This target is an antibiotic biosynthesis monooxygenase, possibly one domain of it, from a family of small enzymes that often oxidize aromatic compounds. The binder is an antibody Fv, a VH paired with a VL.

Target sequence: MFLLVAHFRDDRPDGAAGTGEPEVPSPAELLAAAPECRWLRYARSTEDVRRRVLVAEFGTAADYRAALSPFHVRESVVPWLSTADVAWTGLSEVLLSADGGSVDRHVPTVDPDGG

Starting Fv, VH then VL: VH: EVQLQQSGPELVQPGASVKISCKTSGYTFTDEYMHWVKQSHGKSLEWIGGINPSNGKPSYKQSFKDKATLTVDKSSSTAYMELNSLTSEDSAVYYCATDSGEYWGQGTLVTVSA VL: DILLTQSPAILSVSPGERVSFSCRASQSFLQLIHWFQQRINGSPRLLIEYVDKLASGIPSRFSGSGSGTDFTLTINSVESEDIADYYCQQLGGTGLTFGSGTKLEIK

Here is the predicted structure of the unmutated complex.
């Protein structure tokens, strides 16, 4: 179970306001529609409307890569993800998850030695 | 059967231009970006640029922006790369390849003879 | 600006040995890594797509792995037909980046 977390800064003075651009970028909608994407949240900071965060869950790292693999998705989503703040953006393996009082603990599957 | 068939080898003088074709068959031409790759003798693969065959919009590696021009002809399912102002440093094998990396042309040898 | 560093430049092994090729990427979250084989006078041939997916028609002795910034191509038991150059590639939206390649030699 893996999370993609990506942080964006909208350099417009008031975020999307007054630009005619949608609050939700079309690449986020394309990624959300991928069958491998279990759920996705794209959020605006309550402290600074220019700060945006994407959080999306995939079953495996391979599912994440498969979600990006169709040409029409990759053409739109990868350039958009490349605008994210790399210091705060990445793919992480879930260690603890909970849903409606059901709590799951997960053993890491990534082998740093690659063997 | 998918095929990317490139035009034949070119022997040209410095300062000339050459246009290489990449004729595709066996898949829907507009479904994938088409890429062009340079390989000088004994050297690594170098991406030149790619083109979206649906709308004809190219993208270039910055070092090739003034050297290469990418176009497509949707009616013949053919991609083209034109190289201008050729020098001996442009002598290489040039490949077309689909964005998936699954299909590559056979390569076109360009030799710029001083 | 995605950079791909391949090491070593040359691998020399005996038939039947296990060999691993290294590719290091400058950014970890995209993980859009392909591996290619290029025999002498041949076009590049896709071996592994998206880190660890074996491409169609490729023998099962080839495998890919990796996470973060470090990616590996492995040949479980090297055969004489595997003499070739091996390249990693990262897809960055519409642009591509190739590593410098690793030459496999068979003793």

The site lies mostly on helical residues between Tyr64 and Ser82, with loop and strand residues such as Val86, Thr89 and Gly90 at its edge. It mixes greasy side chains (Leu68, Phe71, Val78, Leu81) with charged ones: Arg65 and Arg74 are positive, Glu75 negative. Antibody residues are numbered sequentially along each chain. Every structure and every binding effect described here was calculated; none was measured. Each variant was built on the template, the best design so far, and replaced it only if predicted to bind better.

## VH E32Y + VL L30G

In the starting template, VH Glu32 (CDR-H1) had no steady target contact, while VL Leu30 (CDR-L1) packed on target Val78. The paired substitution was predicted to reduce affinity for the target greatly, so the template stayed unchanged. The model gave no reliable placement for either new residue. Glycine has no side chain with which to cover Val78, a likely part of the loss, though the two changes were not separated.

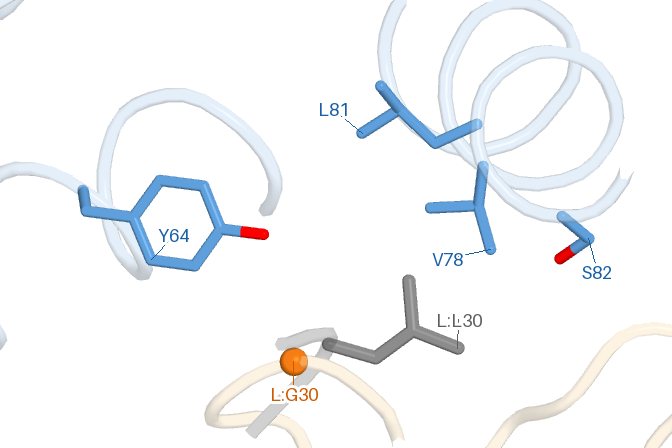
VL L30G laid onto the earlier design's pose, with the old side chain gray, the new one orange, and target Tyr64, Val78, Leu81 and Ser82 blue. Only one of the repeated predictions is pictured each time, with dashes for its possible hydrogen bonds; only those that persist from model to model count as bonds in the text.

## VH D99N + VL L30S

VH Asp99 (CDR-H3) packed on target Phe71 and formed a salt bridge with target Arg74; VL Leu30 again covered Val78. Assuming the binder acquired both changes, the complex was predicted to be less stable, and the template was kept. The new contacts could not be read with confidence. Asparagine carries no charge to pair with Arg74, and serine is smaller and more polar than leucine; either may have contributed.

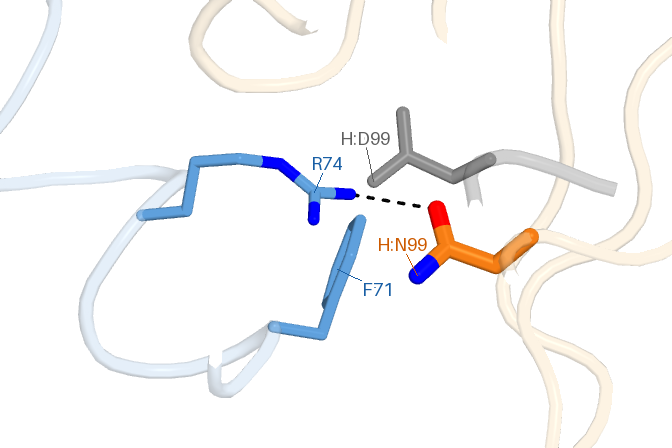
VH D99N beside target Phe71 and Arg74.

## VL L32R

VL Leu32 (CDR-L1) packed on target Leu68. With L32R in place, binding was predicted to be far weaker than for the template, which therefore carried on. The arginine's position was uncertain. This was a single change, so the loss belongs to it: a positive charge probably suits this greasy contact poorly.

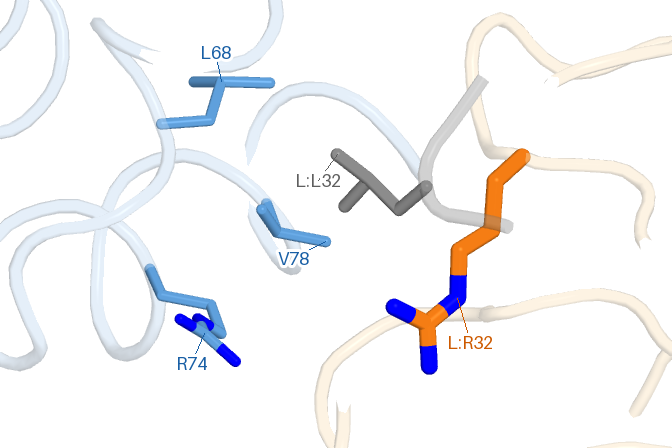
VL L32R near target Leu68, Arg74 and Val78.

## VH Y33D + VL F29G + VL L32R

VH Tyr33 (CDR-H1) packed on target Phe71. VL Phe29 (CDR-L1) packed on Leu81 and Thr89, and its backbone hydrogen-bonded to Tyr64. VL Leu32 sat on Leu68. Within the binder, these three changes were predicted to decrease affinity for the target severely, and none was kept. No dependable new contacts emerged. L32R had already been harmful alone; losing two aromatic side chains may have added to the damage, but this variant cannot show how much.

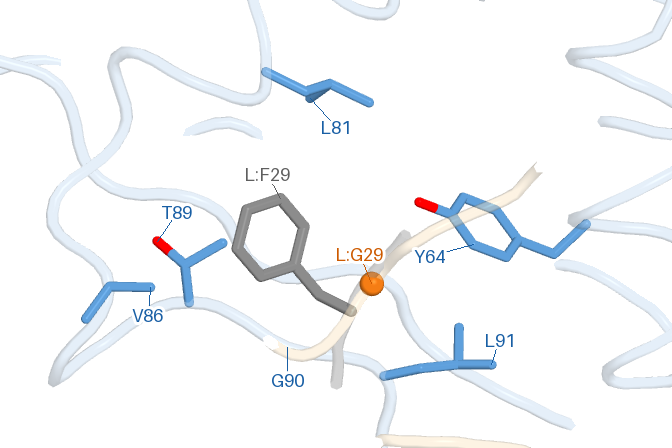
VL F29G near target Tyr64, Leu81, Val86, Thr89, Gly90 and Leu91.

## VL F29T + VL L32F + VL D52G

Phe29 and Leu32 held the contacts just described, and VL Asp52 (CDR-L2) formed a salt bridge with target Arg65. The triple substitution was predicted to reduce affinity for the target drastically; the template survived. The modelled interface was too uncertain to assign new contacts. Glycine cannot replace the charge pairing with Arg65, a plausible contributor, but the three effects remain entangled.

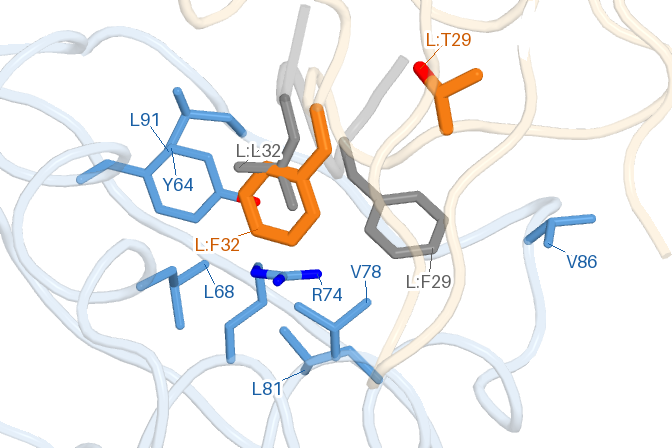
VL L32F and F29T near target Tyr64, Leu68, Arg74, Val78, Leu81, Val86 and Leu91.

## VL L32F + VL Y50H + VL L91G

Leu32 packed on Leu68. VL Tyr50 (CDR-L2) packed on target Arg65 and Ser69, with a backbone hydrogen bond to Arg65. VL Leu91 (CDR-L3) packed on Arg74. Assuming the binder acquired all three changes, the complex was predicted to be much less stable, so they were dropped. Where the new side chains settled was unclear. Glycine at 91 would remove the side chain resting on Arg74, one possible reason among several.

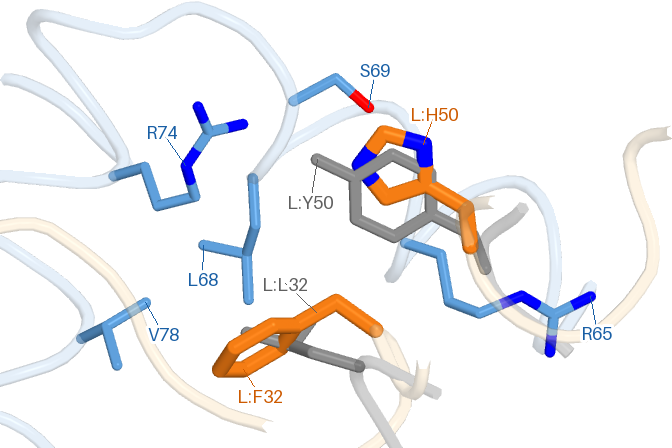
VL Y50H and L32F near target Arg65, Leu68, Ser69, Arg74 and Val78.

## VH D99T

Asp99 still packed on Phe71 and paired with Arg74. With D99T in place, binding was predicted to be about the same as for the template, which was retained. The pose shifted: Thr99 packed on target Pro79 and its backbone hydrogen-bonded to Glu75. VH Glu32 now packed on Phe71 and Glu75, despite sharing Glu75's negative charge, while VH Tyr33, VL Leu30 and VL Leu91 lost their contacts. The new contacts may roughly have offset the lost salt bridge.

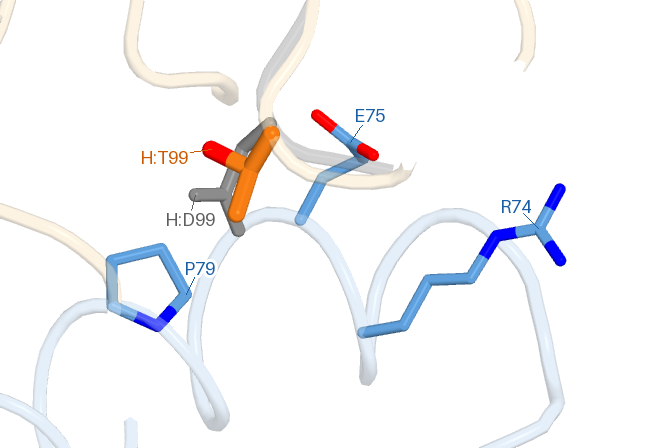
VH D99T with the old binder laid onto the new pose, near target Arg74, Glu75 and Pro79.

## VL L30N + VL L32Y + VL L91I

These three leucines packed on Val78, Leu68 and Arg74 respectively. Within the binder, the combined changes were predicted to decrease affinity for the target very strongly, and the template was left alone. No trustworthy contacts could be assigned afterward. Polar asparagine is a doubtful partner for greasy Val78, but the other two changes may matter as much.

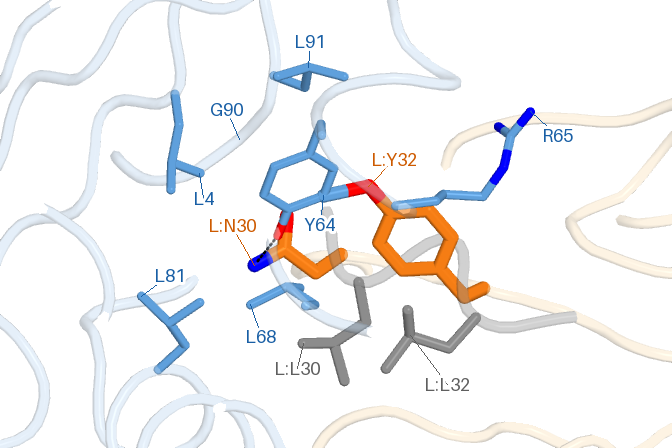
VL L32Y and L30N near target Leu4, Tyr64, Arg65, Leu68, Leu81, Gly90 and Leu91.

## VH D99N + VL G92R

Asp99 made its salt bridge with Arg74 and packed on Phe71; VL Gly92 (CDR-L3) only grazed Val78. This pair of substitutions was predicted to reduce affinity for the target by a wide margin, so neither was adopted. The model was unsure of both new side chains. Asparagine again lacked the charge for Arg74, while the large, positive arginine may have been hard to fit; their shares are unknown.

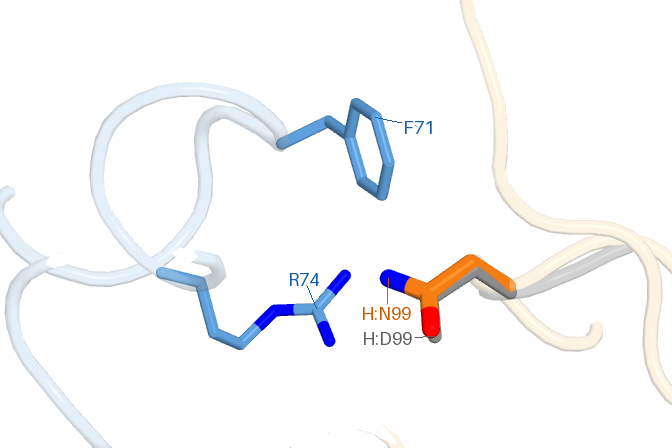
VH D99N laid onto the earlier design's pose, beside target Phe71 and Arg74.

## VH N52D

VH Asn52 (CDR-H2) had no steady contact with the target. Assuming the binder acquired N52D, the complex was predicted to be more stable, and this change entered the template. Asp52 made no steady contact either. The gains lay in VL: Gln27 packed on target Val86, Thr94 packed on Glu75, and the Gly93 backbone hydrogen-bonded to Arg74. How a distant VH change would produce them is not explained by the contacts.

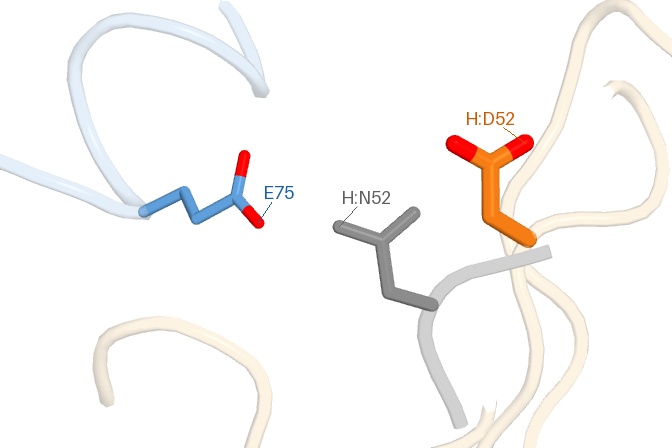
VH N52D near target Glu75.

## VL F29V + VL L30Y + VL G93T

In the new template, Phe29 packed on Leu81, Ser82, Val86, Thr89 and Gly90 and kept its backbone bond to Tyr64. Leu30 packed on Val78 and Leu81, and the Gly93 backbone bonded to Arg74. With the three changes in place, binding was predicted to be far weaker than for the template, which was kept. The pose shifted and Val29 lost steady contact. Tyr30 packed on Leu81 and Ser82 and gained hydrogen bonds to Tyr64 and Leu81, while Thr93 packed on Val78 and Pro79. Valine's smaller, non-aromatic side chain may not have filled phenylalanine's place.

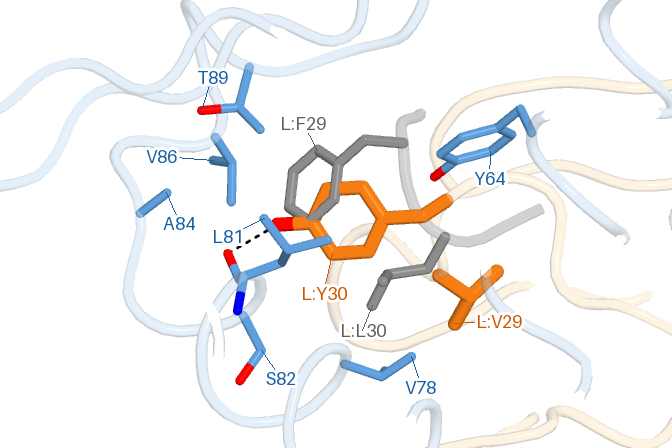
VL L30Y and F29V near target Tyr64, Val78, Leu81, Ser82, Ala84, Val86 and Thr89.

## VL F29H + VL G93D

Phe29 and Gly93 began with the same contacts as before. Within the binder, the two changes were predicted to decrease affinity for the target profoundly, and both were discarded. Neither new residue could be placed confidently. Histidine is aromatic but more polar than phenylalanine, which may suit this largely greasy pocket less well; the contribution of Asp93 is unresolved.

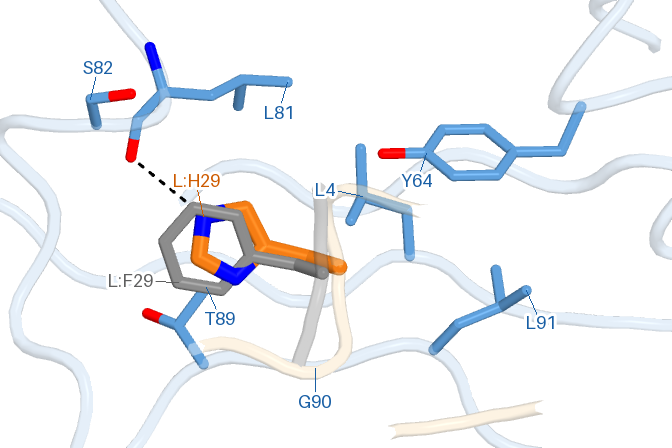
VL F29H near target Leu4, Tyr64, Leu81, Ser82, Thr89, Gly90 and Leu91.

## VH D99S

Asp99 packed on Phe71 and held its salt bridge with Arg74. The D99S substitution was predicted to reduce affinity for the target, so aspartate remained. In a shifted pose, Ser99 hydrogen-bonded to Glu75. VH Glu32 packed on Phe71 and VL Leu32 on Tyr64, but Phe29 lost its contacts with Tyr64 and Leu81, and Leu30 exchanged Val78 for a backbone bond to Tyr64. The new contacts probably did not repay the lost charge pairing and packing.

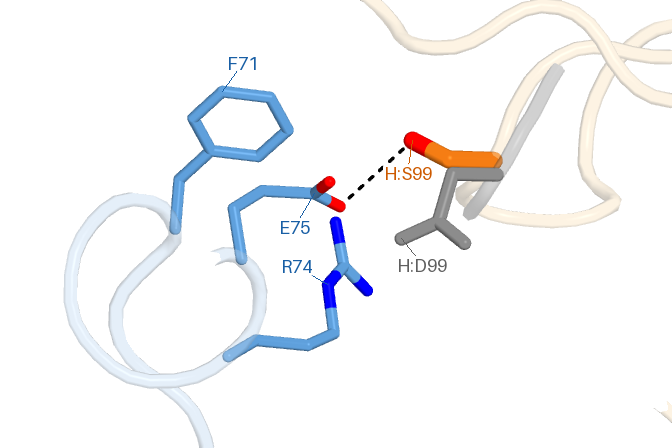
VH D99S with the old binder laid onto the new pose, near target Phe71, Arg74 and Glu75.

## VL Q27M + VL G92N

VL Gln27 (CDR-L1) packed on Val86, and the Gly92 backbone hydrogen-bonded to Arg74. Assuming the binder acquired both changes, the complex was predicted to be more stable, and both joined N52D in the template. Met27 still packed on Val86, but Asn92 only brushed Val78 and Leu30 lost its packing there. Greasy methionine may suit Val86 better than polar glutamine; otherwise the contacts do not account for the gain.

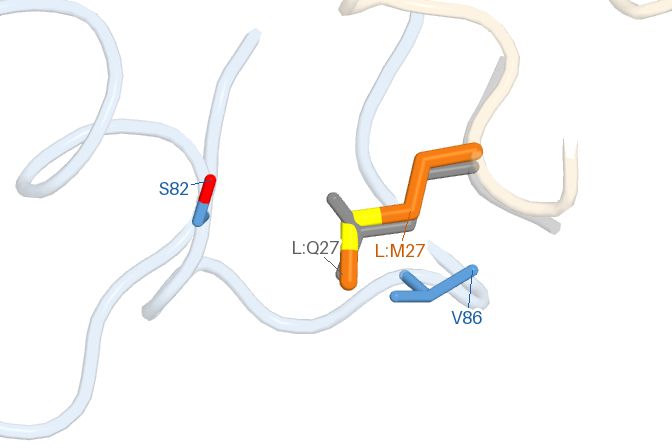
VL Q27M near target Ser82 and Val86.

## VL F29L + VL L32W + VL L91D

Phe29 packed on Leu81, Val86, Thr89 and Gly90, Leu32 on Arg65, Leu68 and Arg74, and Leu91 on Arg74. With these changes in place, binding was predicted to be far weaker than for the template, which stood. The resulting contacts were indeterminate. Tryptophan is much bulkier than leucine and may have crowded the site, but no single change can be blamed.

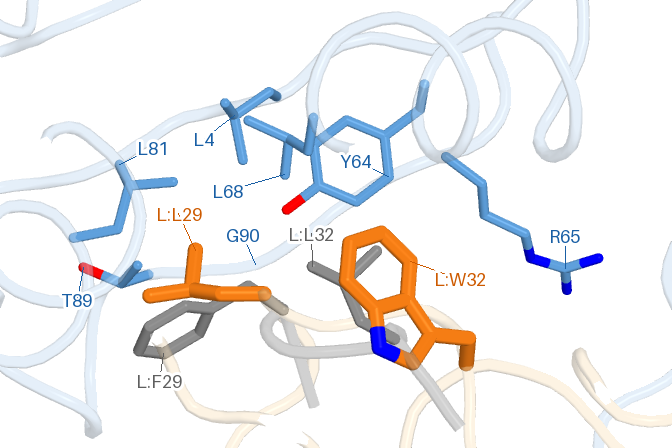
VL F29L and L32W near target Leu4, Tyr64, Arg65, Leu68, Leu81, Thr89 and Gly90.

## VL V51E + VL T94K

VL Val51 (CDR-L2) packed on Arg65, and VL Thr94 (CDR-L3) on Phe71 and Glu75. Within the binder, this pair was predicted to decrease affinity for the target, and the template did not change. Glu51 gained a salt bridge with Arg65, while Lys94 kept Glu75 but lost Phe71. Met27 and Leu30 also gained packing. The lost Phe71 contact may have hurt, but the contacts do not clearly explain the result.

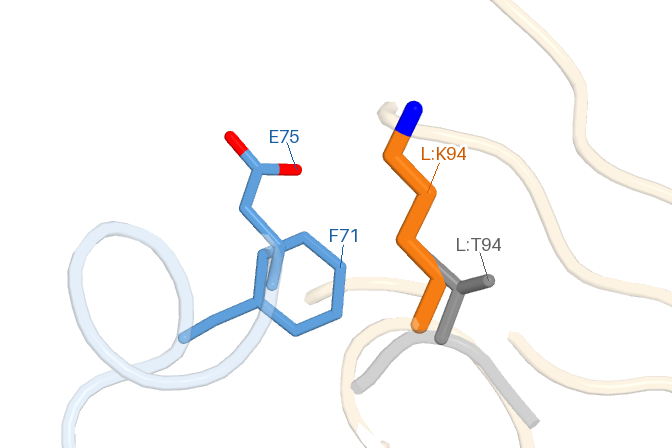
VL T94K near target Phe71 and Glu75.

## VL L30I + VL Q31E + VL Y50L

Leu30 lightly touched Val78, Leu81 and Ser82. VL Gln31 (CDR-L1) packed on and hydrogen-bonded to Arg65. Tyr50 packed on Ser69, with its backbone bonded to Arg65. The triple substitution was predicted to enhance affinity for the target, and all three changes were adopted. Ile30 packed on Val78 and Leu81, Glu31 formed a salt bridge with Arg65, and Leu50 kept the backbone bond while packing on Arg65 and Ser69. Met27 moved from Val86 to Ser82, Leu32 gained Ser69, and Asp99 lost Phe71 packing. Glutamate's charge opposite Arg65 is a likely contributor, though not an isolated one.

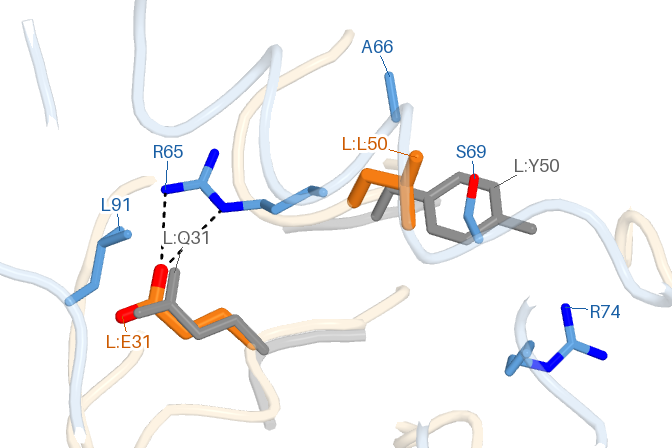
VL Y50L and Q31E near target Arg65, Ala66, Ser69, Arg74 and Leu91.

## The best design

This last variant was the best overall, predicted to bind far more strongly than the starting Fv. It carried VH N52D and VL Q27M, L30I, Q31E, Y50L and G92N.

Final Fv, VH then VL: VH: EVQLQQSGPELVQPGASVKISCKTSGYTFTDEYMHWVKQSHGKSLEWIGGIDPSNGKPSYKQSFKDKATLTVDKSSSTAYMELNSLTSEDSAVYYCATDSGEYWGQGTLVTVSA VL: DILLTQSPAILSVSPGERVSFSCRASMSFIELIHWFQQRINGSPRLLIELVDKLASGIPSRFSGSGSGTDFTLTINSVESEDIADYYCQQLNGTGLTFGSGTKLEIK

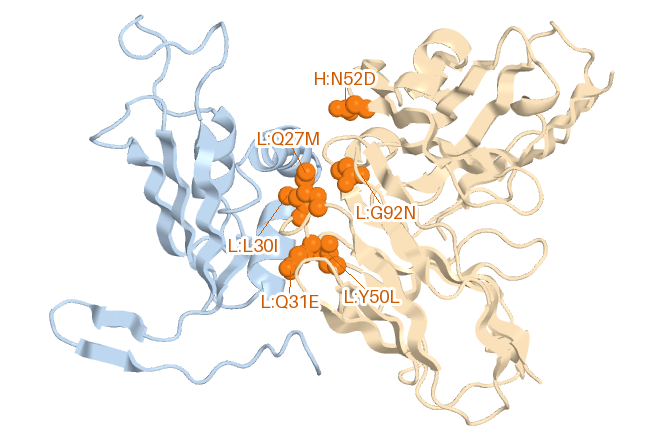
The whole final complex, with the target pale blue, the binder pale orange, and side chains that differ from the start shown as orange spheres.

## What this target wants from a binder

The predictions favor a greasy VL CDR-L1. Phenylalanine at VL 29 appears to suit the area around Leu81, Thr89 and Gly90: every variant that replaced it was much worse, though always alongside other changes. Leucine at VL 32 is the safest choice over Leu68. Arginine there failed alone, and phenylalanine, tyrosine and tryptophan appeared only in losing combinations. At VL 30, leucine or isoleucine suits Val78 and Leu81; glycine, serine, asparagine and tyrosine all came in losing groups.

Arg65 favors negative partners, supplied by VL Asp52 and Glu31, with Leu50 packing alongside. More negative charge is not automatically better, since V51E was part of a weaker pair. For Arg74, VH Asp99 is the preferred partner: serine was worse alone, threonine about equal, and asparagine appeared only in losing pairs. VL Leu91 also packs on Arg74, and its replacements all came in losing groups.

VH Asp52 is favored although its benefit lacks a contact-based explanation. VL Met27 and Asn92 are favored as a pair, with their separate merits unknown. The predictions advise against a positive charge at VL 32, and suggest caution in changing VL Gly93 or combining several changes across the CDR-L1 core.